Tuning a minibinder against a tRNA deaminase

The starting design is a 73-residue minibinder that lays its second helix across a bacterial tRNA(adenine(34)) deaminase, with its first helix reaching in alongside. Every structure and outcome here is computed, not measured.

Target: MLAAPGLPCGAGDDARRPRADGYDRPMNYELYMGEALAEAKTAISRGERPHAAVAVMDEAMVARGHERVAETNDPTAHAVIQALREAARRLGTARLQNVTIFATVEPCSMCVGAMLSSDVEALVYAAPDRREGAAGGAVQLADHAGLDRRLKVVSGIRRDEAEELLEAMLAR

Starting design: SRRERALRALEREFRRAKRKFRDFMAYLERMIRKYSGDPNGAGKVRRLEIAKEVSRESFADQREDFLAERARI

Backbone model:
């Protein structure tokens, strides 16, 4: 099963998104994906792939991260891993219930597993990854019958912008 | 000229980023004020203070990248 709240096939059932009183407008996925896209541009300027993520809890962006594989020679330093670690550190907890991860590129199986292990509530991603994506791309681990935990997934938020960054980095 | 258009586009993008940052900080300040009076609001205030820190760091990175790119153009 795929949890896809808030996108075309699930647009009519977005009542689960928290509403930000006093902000004049409810929080929307496009705003926080914009923060992830800004972080992806930072990643490019630092010699990394434009893979970035932000963590949001209760209308508060509590972490951001981008891929740091080249910088650290750590093959597991993916954007989602960086965001999860920072969120846990800043919040002072290993359980990230009520946290939504916004990722510029569909997370791989390692990162989906990390989100499940930390009890992340939802994943919102921009660009699919047909080769390594594990939230419906290459495989589906976010809602797998053999697992007890589930991760809600919303795909395609600001997809074209994320794809433009990927294409621009590869272009010569 | 192409350089002039590129510079104007870059500066326009940074002005949008700066405005977004200011508006978001003002929103976070309002929410902190709102929940500081709530007996059950301490956790929310803490998360909002974290969000201010994260937003400042993000904007600092965006400003640094803007200045570097402007110099390159």
């Amino acid at each position: 099963m795929l949890a896809a709240p808030g996108l075309p096939c699930g647009a009519g059932d977005d009542a689960r998104r928290p509403r930000a009183d006093g902000y004049d407008r409810p929080m929307n996925y496009e705003l926080y994906m914009g923060e992830a896209l800004a972080e992806a541009k930072t990643a490019i300027s630092r010699g990394e792939r434009p893979h970035a993520a932000v963590a949001v809890m209760d209308e508060a962006m509590v972490a951001r991260g981008h891929e740091r594989v080249a910088e650290t020679n750590d093959p597991t330093a993916h954007a989602v891993i960086q965001a999860l670690r920072e969120a846990a550190r800043r919040l002072g907890t290993a359980r990230l219930q009520n946290v939504t991860i916004f990722a510029t590129v569909e997370p791989c199986s390692m990162c989906v597993g990390a989100m499940l292990s930390s009890d992340v509530e939802a994943l919102v991603y921009a660009a699919p990854d047909r080769r390594e994506g594990a939230a419906g791309g290459a495989v589906q681990l976010a809602d797998h019958a053999g697992l007890d935990r589930r991760l809600k997934v919303v795909s395609g938020i600001r997809r074209d912008e994320a794809e433009e960054l990927l294409e621009a980095m590869l272009a010569r | 000229s192409r350089r002039e258009r590129a510079l104007r586009a870059l500066e326009r993008e940074f002005r949008r980023a700066k405005r977004k940052f200011r508006d978001f900080m003002a929103y976070l300040e309002r929410m902190i004020r709102k929940y500081s009076g709530d007996p059950n609001g301490a956790g929310k205030v803490r998360r909002l203070e974290i969000a201010k820190e994260v937003s400042r760091e993000s904007f600092a990175d965006q400003r640094e990248d803007f200045l570097a790119e402007r110099a390159r153009i």

The binder's Ile50 and Val54 rest around the target's Val62, flanked by salt bridges to target arginines. Each candidate mutates the parent, the best design so far.

Does p.Lys20Ala + p.Ala51Arg + p.Glu53Gly improve predicted binding? Lys20 and Glu53 pair with the target's Glu35 and Arg90, while Ala51 sits against its Ala60. No, it is a large regression. No reliable pose emerges. Lost charge pairs, crowding or a glycine-loosened helix could each contribute.

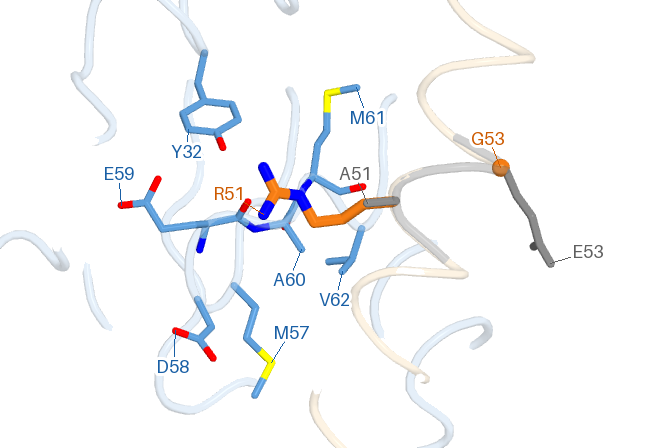
Mutations p.Ala51Arg + p.Glu53Gly, overlaid on the parent's pose near target Ala60, Met61 and Val62, with old side chains gray, new ones orange and target residues blue. Each close-up shows one of several predicted models, with close polar atoms joined by dashes; the discussion ignores those that don't recur across predictions.

Is p.Phe24Gln predicted to be the better binder? Phe24 leans on the target's Tyr32. Yes, it is, and it becomes the parent. Glutamine hydrogen-bonds to the target's Glu35, suggesting that a polar group suits this acidic neighbor.

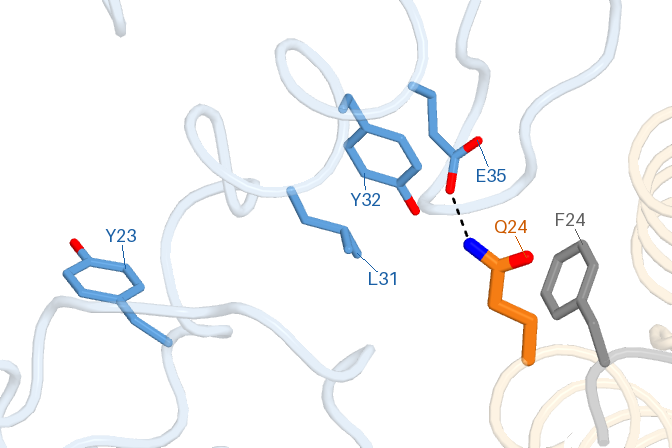
Mutation p.Phe24Gln beside target Tyr32 and Glu35.

Is p.Glu57Ile stronger or weaker than the parent? Glu57 has a salt bridge to the target's Arg90 and a backbone hydrogen bond with its Arg64. Much weaker, in the prediction. Isoleucine keeps the backbone bond and touches Arg64, but the bridge goes, as do those from binder Glu13, Lys44 and Glu53. The charge probably helps seat the helix.

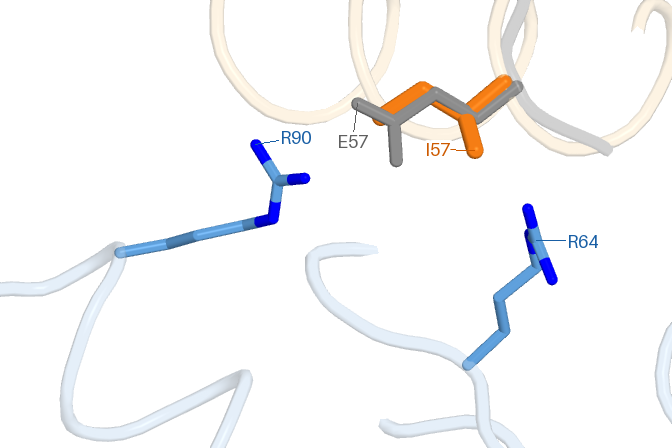
Mutation p.Glu57Ile with target Arg64 and Arg90.

Is binding impaired by p.Ala51Gln + p.Ser58Thr? The old residues lie against the target's Ala60 and Arg64, respectively. Yes, predicted binding is impaired. Gln51 hydrogen-bonds to the target's Met61 backbone and Thr58 to its Arg64, but binder Glu13, Arg47 and Asp65 lose contacts. The local gains may come at the expense of overall fit.

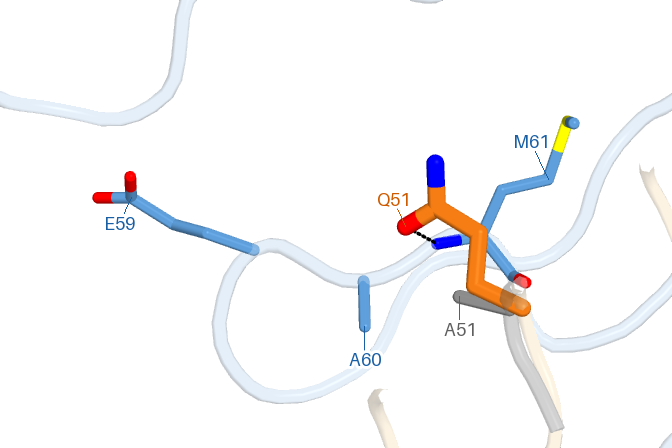
Mutation p.Ala51Gln near target Ala60 and Met61.

Does p.Glu57Tyr + p.Gln62Glu represent an improvement? Glu57 pairs with the target's Arg90, and Gln62 grazes its Ala38. No, the prediction is a severe regression, with no dependable pose. Losing Glu57's charge is a plausible cause, though the new acid at 62 may also hurt.

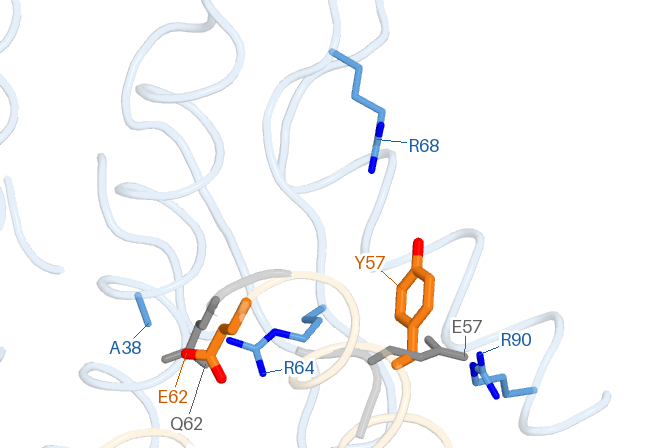
Mutations p.Glu57Tyr + p.Gln62Glu with target Ala38, Arg64 and Arg90.

Is p.Met31Lys + p.Asp65Val predicted to bind better? Met31 has no lasting contact, while Asp65 hydrogen-bonds to the target's Thr42, touches its Ser45 and pairs with its Arg46. Yes, and both mutations carry forward. The pose shifts: Val65 and Asp61 settle on the target's Thr42 and Gln62 on its Ala38, while Lys31 stays free. Closer packing on that target helix may outweigh the lost polar bonds, though neither mutation is tested alone.

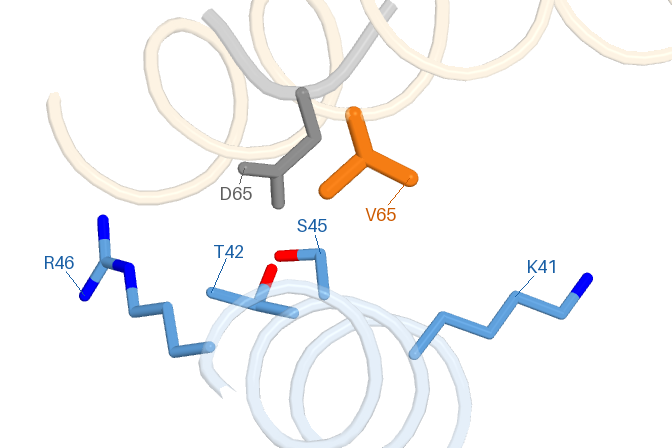
Mutation p.Asp65Val near target Thr42, Ser45 and Arg46.

Is p.Lys20Asn + p.Asp61Phe a stronger or weaker binder? Lys20 touches the target's Leu31 and pairs with its Glu35; Asp61 bridges its Arg46 and Arg64. Far weaker, as modelled. Asn20 loses contact and Phe61 only rests on Arg64, likely a poor substitute for an acid between arginines.

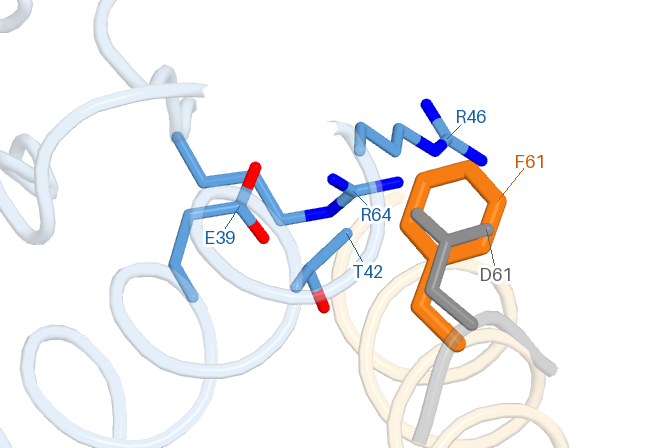
Mutation p.Asp61Phe among target Thr42, Arg46 and Arg64.

Does p.Tyr27Phe + p.Glu57Ala + p.Ser58Ile impair binding? Tyr27 skims the target's Glu59, Glu57 pairs with its Arg90, and Ser58 touches its Arg64. Yes, predicted binding falls sharply. In a shifted pose, Phe27 meets the target's Pro5 and Gly6, and Ile58 stays on Arg64. Ala57 cannot form the salt bridge, again the likeliest culprit.

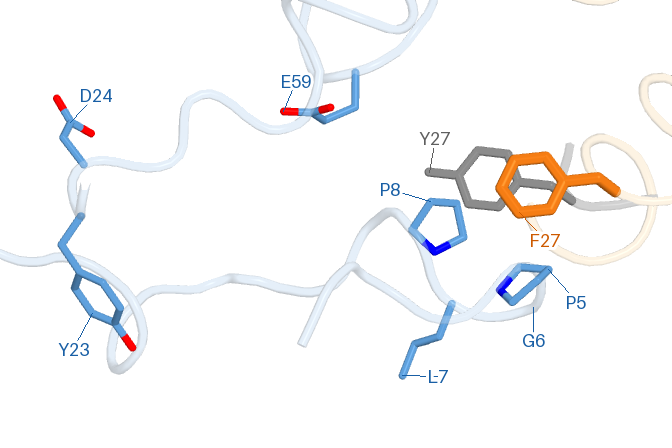
Mutation p.Tyr27Phe near target Pro5, Gly6 and Glu59.

Is p.Lys20Asn + p.Asp61Gly + p.Val65Asp an improvement? Lys20 pairs with the target's Glu35, Asp61 with its Arg46 and Arg64, and Val65 covers its Thr42. No, it is a predicted regression. Asp65 hydrogen-bonds to Thr42, but Asn20 and Gly61 hold nothing. The missing salt bridges probably matter, though both Asp61 replacements come with p.Lys20Asn, so the blame cannot be divided.

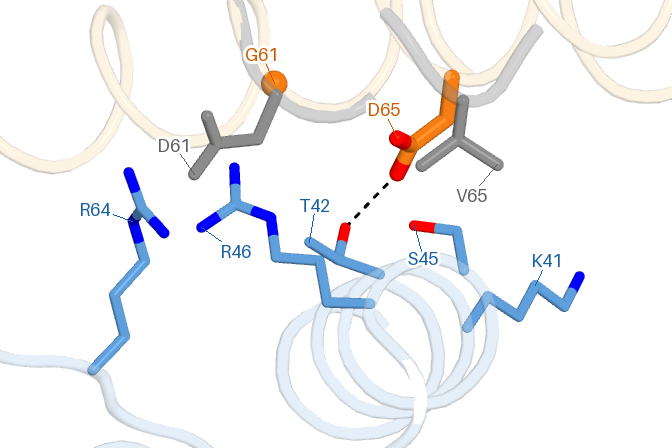
Mutations p.Val65Asp + p.Asp61Gly with target Thr42, Arg46 and Arg64.

Is p.Tyr27Phe + p.Lys31Glu + p.Ala51Asp predicted to be the better binder? Tyr27 brushes the target's Glu59, Lys31 is free, and Ala51 meets its Ala60. No, it is predicted comparable, and the parent stays. The pose moves, Asp51 hydrogen-bonds to the target's Met61 backbone, and Phe27 and Glu31 find no steady partner. Position 51 can apparently accept more than alanine.

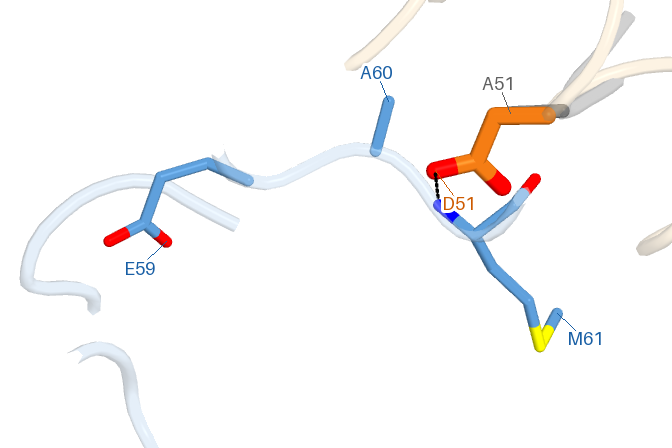
Mutation p.Ala51Asp beside target Ala60 and Met61.

Is p.Glu13Asp + p.Glu57Tyr stronger or weaker? The glutamates pair with the target's Lys41 and Arg90, respectively. Weaker, by prediction. Both bridges disappear: aspartate is presumably too short, and uncharged tyrosine keeps only the backbone bond to the target's Arg64.

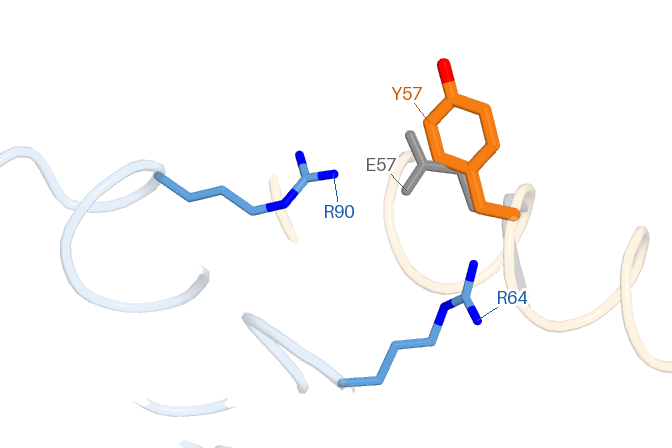
Mutation p.Glu57Tyr with target Arg64 and Arg90.

Is binding impaired by p.Arg46Met + p.Glu53Ile? The binder's Arg46 hydrogen-bonds to the backbone of target Arg90 and Leu91, and Glu53 pairs with Arg90. No, predicted binding is preserved, without displacing the parent. Met46 and Ile53 make only glancing contact, so the original bonds look dispensable, perhaps because Glu57 remains.

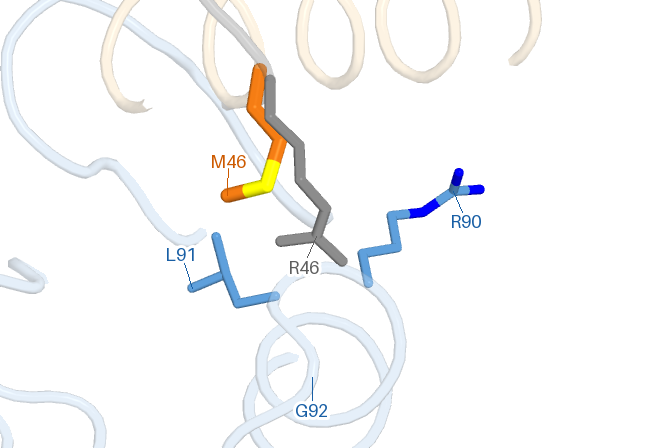
Mutation p.Arg46Met near target Arg90, Leu91 and Gly92.

Does p.Tyr27Phe + p.Lys44Arg + p.Leu48Ser improve binding? The old residues only brush the target's Glu59, Asp58 and Ala60, respectively. Yes, this is a predicted improvement, and the new parent. Phe27 presses on Glu59, Arg44 on Asp58, and binder Lys31 hydrogen-bonds to the Asp58 backbone; Ser48 stays clear. A snugger fit on this acidic loop may explain the gain, which cannot be assigned to one mutation.

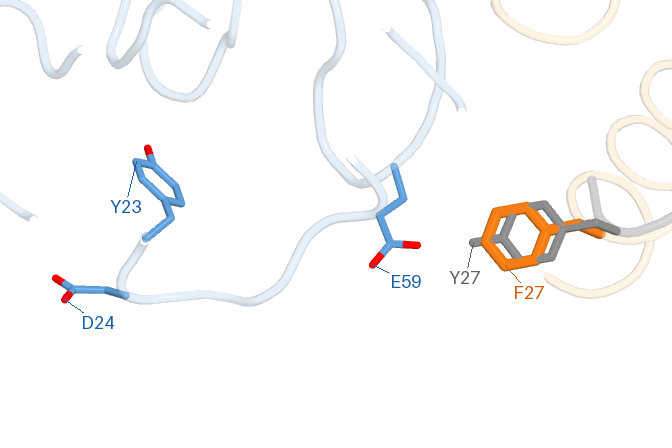
Mutation p.Tyr27Phe near target Tyr23, Asp24 and Glu59.

Is p.Lys20Gly + p.Gln24Arg + p.Arg44Lys predicted to bind better? Lys20 now sits near the target's like-charged Arg158, Gln24 grazes its Leu31 and Tyr32, and Arg44 lies on its Asp58. No, it is predicted comparable and is not kept. Gly20 makes no contact, while Arg24 and Lys44 pair with target Glu35 and Asp58. The contacts do not explain why these bridges bring no gain.

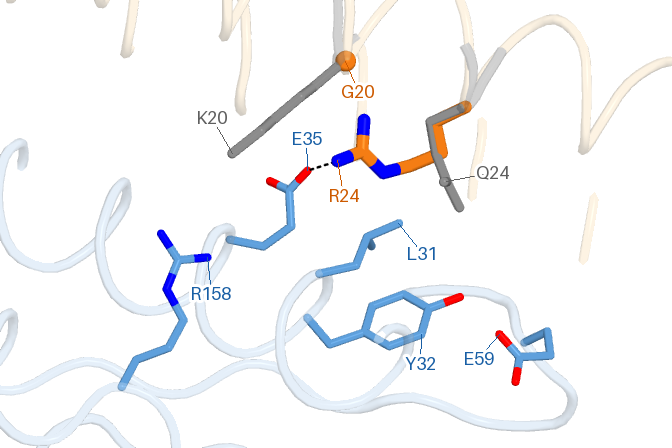
Mutations p.Gln24Arg + p.Lys20Gly with target Tyr32, Glu35 and Arg158.

Is p.Gln62Asp stronger or weaker than the parent? Gln62 rests on the target's Ala38. Much weaker, in the model. Aspartate scarcely reaches Ala38 and puts negative charge near the target's Glu35. Repulsion would also fit the earlier result with glutamate here.

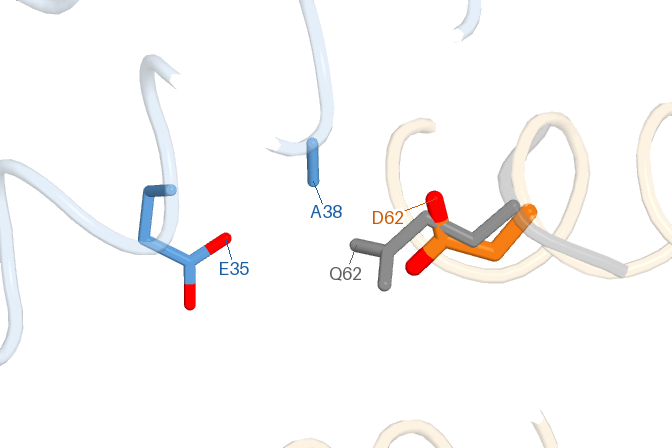
Mutation p.Gln62Asp beside target Glu35 and Ala38.

Is binding impaired by p.Glu13Tyr + p.Ile50Tyr? Glu13 pairs with the target's Lys41, and Ile50 nestles among its Val62, Arg90 and Leu91. Yes, predicted binding suffers. Tyr13 hydrogen-bonds to Lys41 and Tyr50 to the Arg90 backbone, but Tyr50 leaves Val62 and Leu91, and binder Arg46 loses its backbone bonds. The ring may fit this patch poorly, and the lost salt bridge may add to the cost.

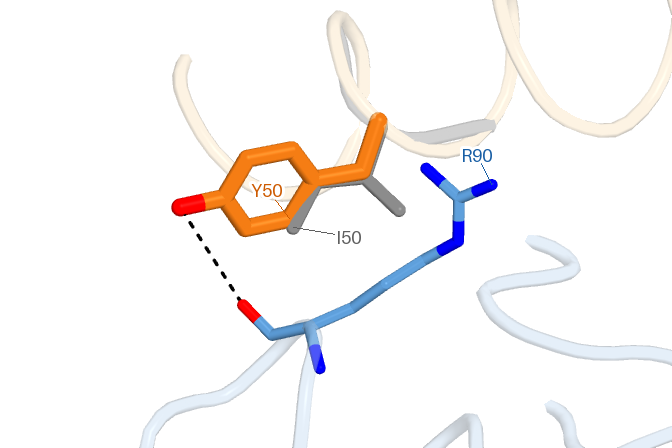
Mutation p.Ile50Tyr near target Arg90, with the parent overlaid on the new pose.

The best design carries p.Phe24Gln + p.Tyr27Phe + p.Met31Lys + p.Lys44Arg + p.Leu48Ser + p.Asp65Val. It is predicted to bind far better than the start, with a confidently modelled interface.

Final design: SRRERALRALEREFRRAKRKFRDQMAFLERKIRKYSGDPNGAGRVRRSEIAKEVSRESFADQREVFLAERARI

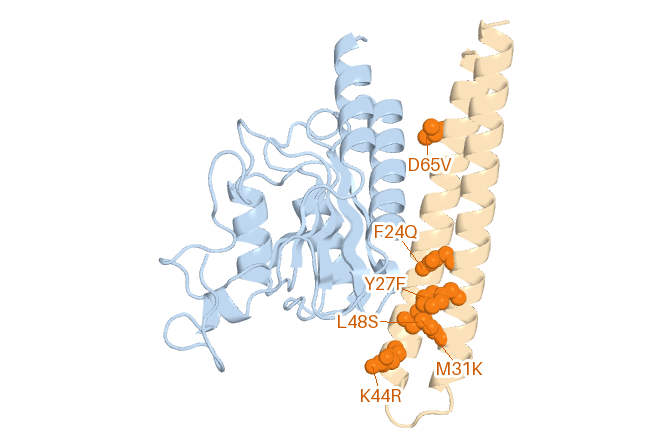
The final complex, with the target pale blue, the binder pale orange and side chains that differ from the start as orange spheres.

The predictions favor a helix with a compact hydrophobic center: Ile50 and the never-mutated Val54, around the target's Val62. They favor acids facing its basic residues, most clearly Glu57 at Arg90, and probably Asp61 between Arg46 and Arg64 and Glu13 at Lys41. At the edges, they lean toward polar Gln24, neutral Gln62 on the target's Ala38, Val65 on its Thr42, and Phe27 with basic residues at 31, 44 and 47 around its Asp58 and Glu59. The binder's Arg46 and Glu53 appear negotiable.

The changes to avoid are removing the charge at binder position 57 and adding an acid at 62, with more tentative warnings against an aromatic ring at 50 and stripping the acids at 13 and 61. An extra hydrogen bond or salt bridge is not in itself enough to improve predicted binding.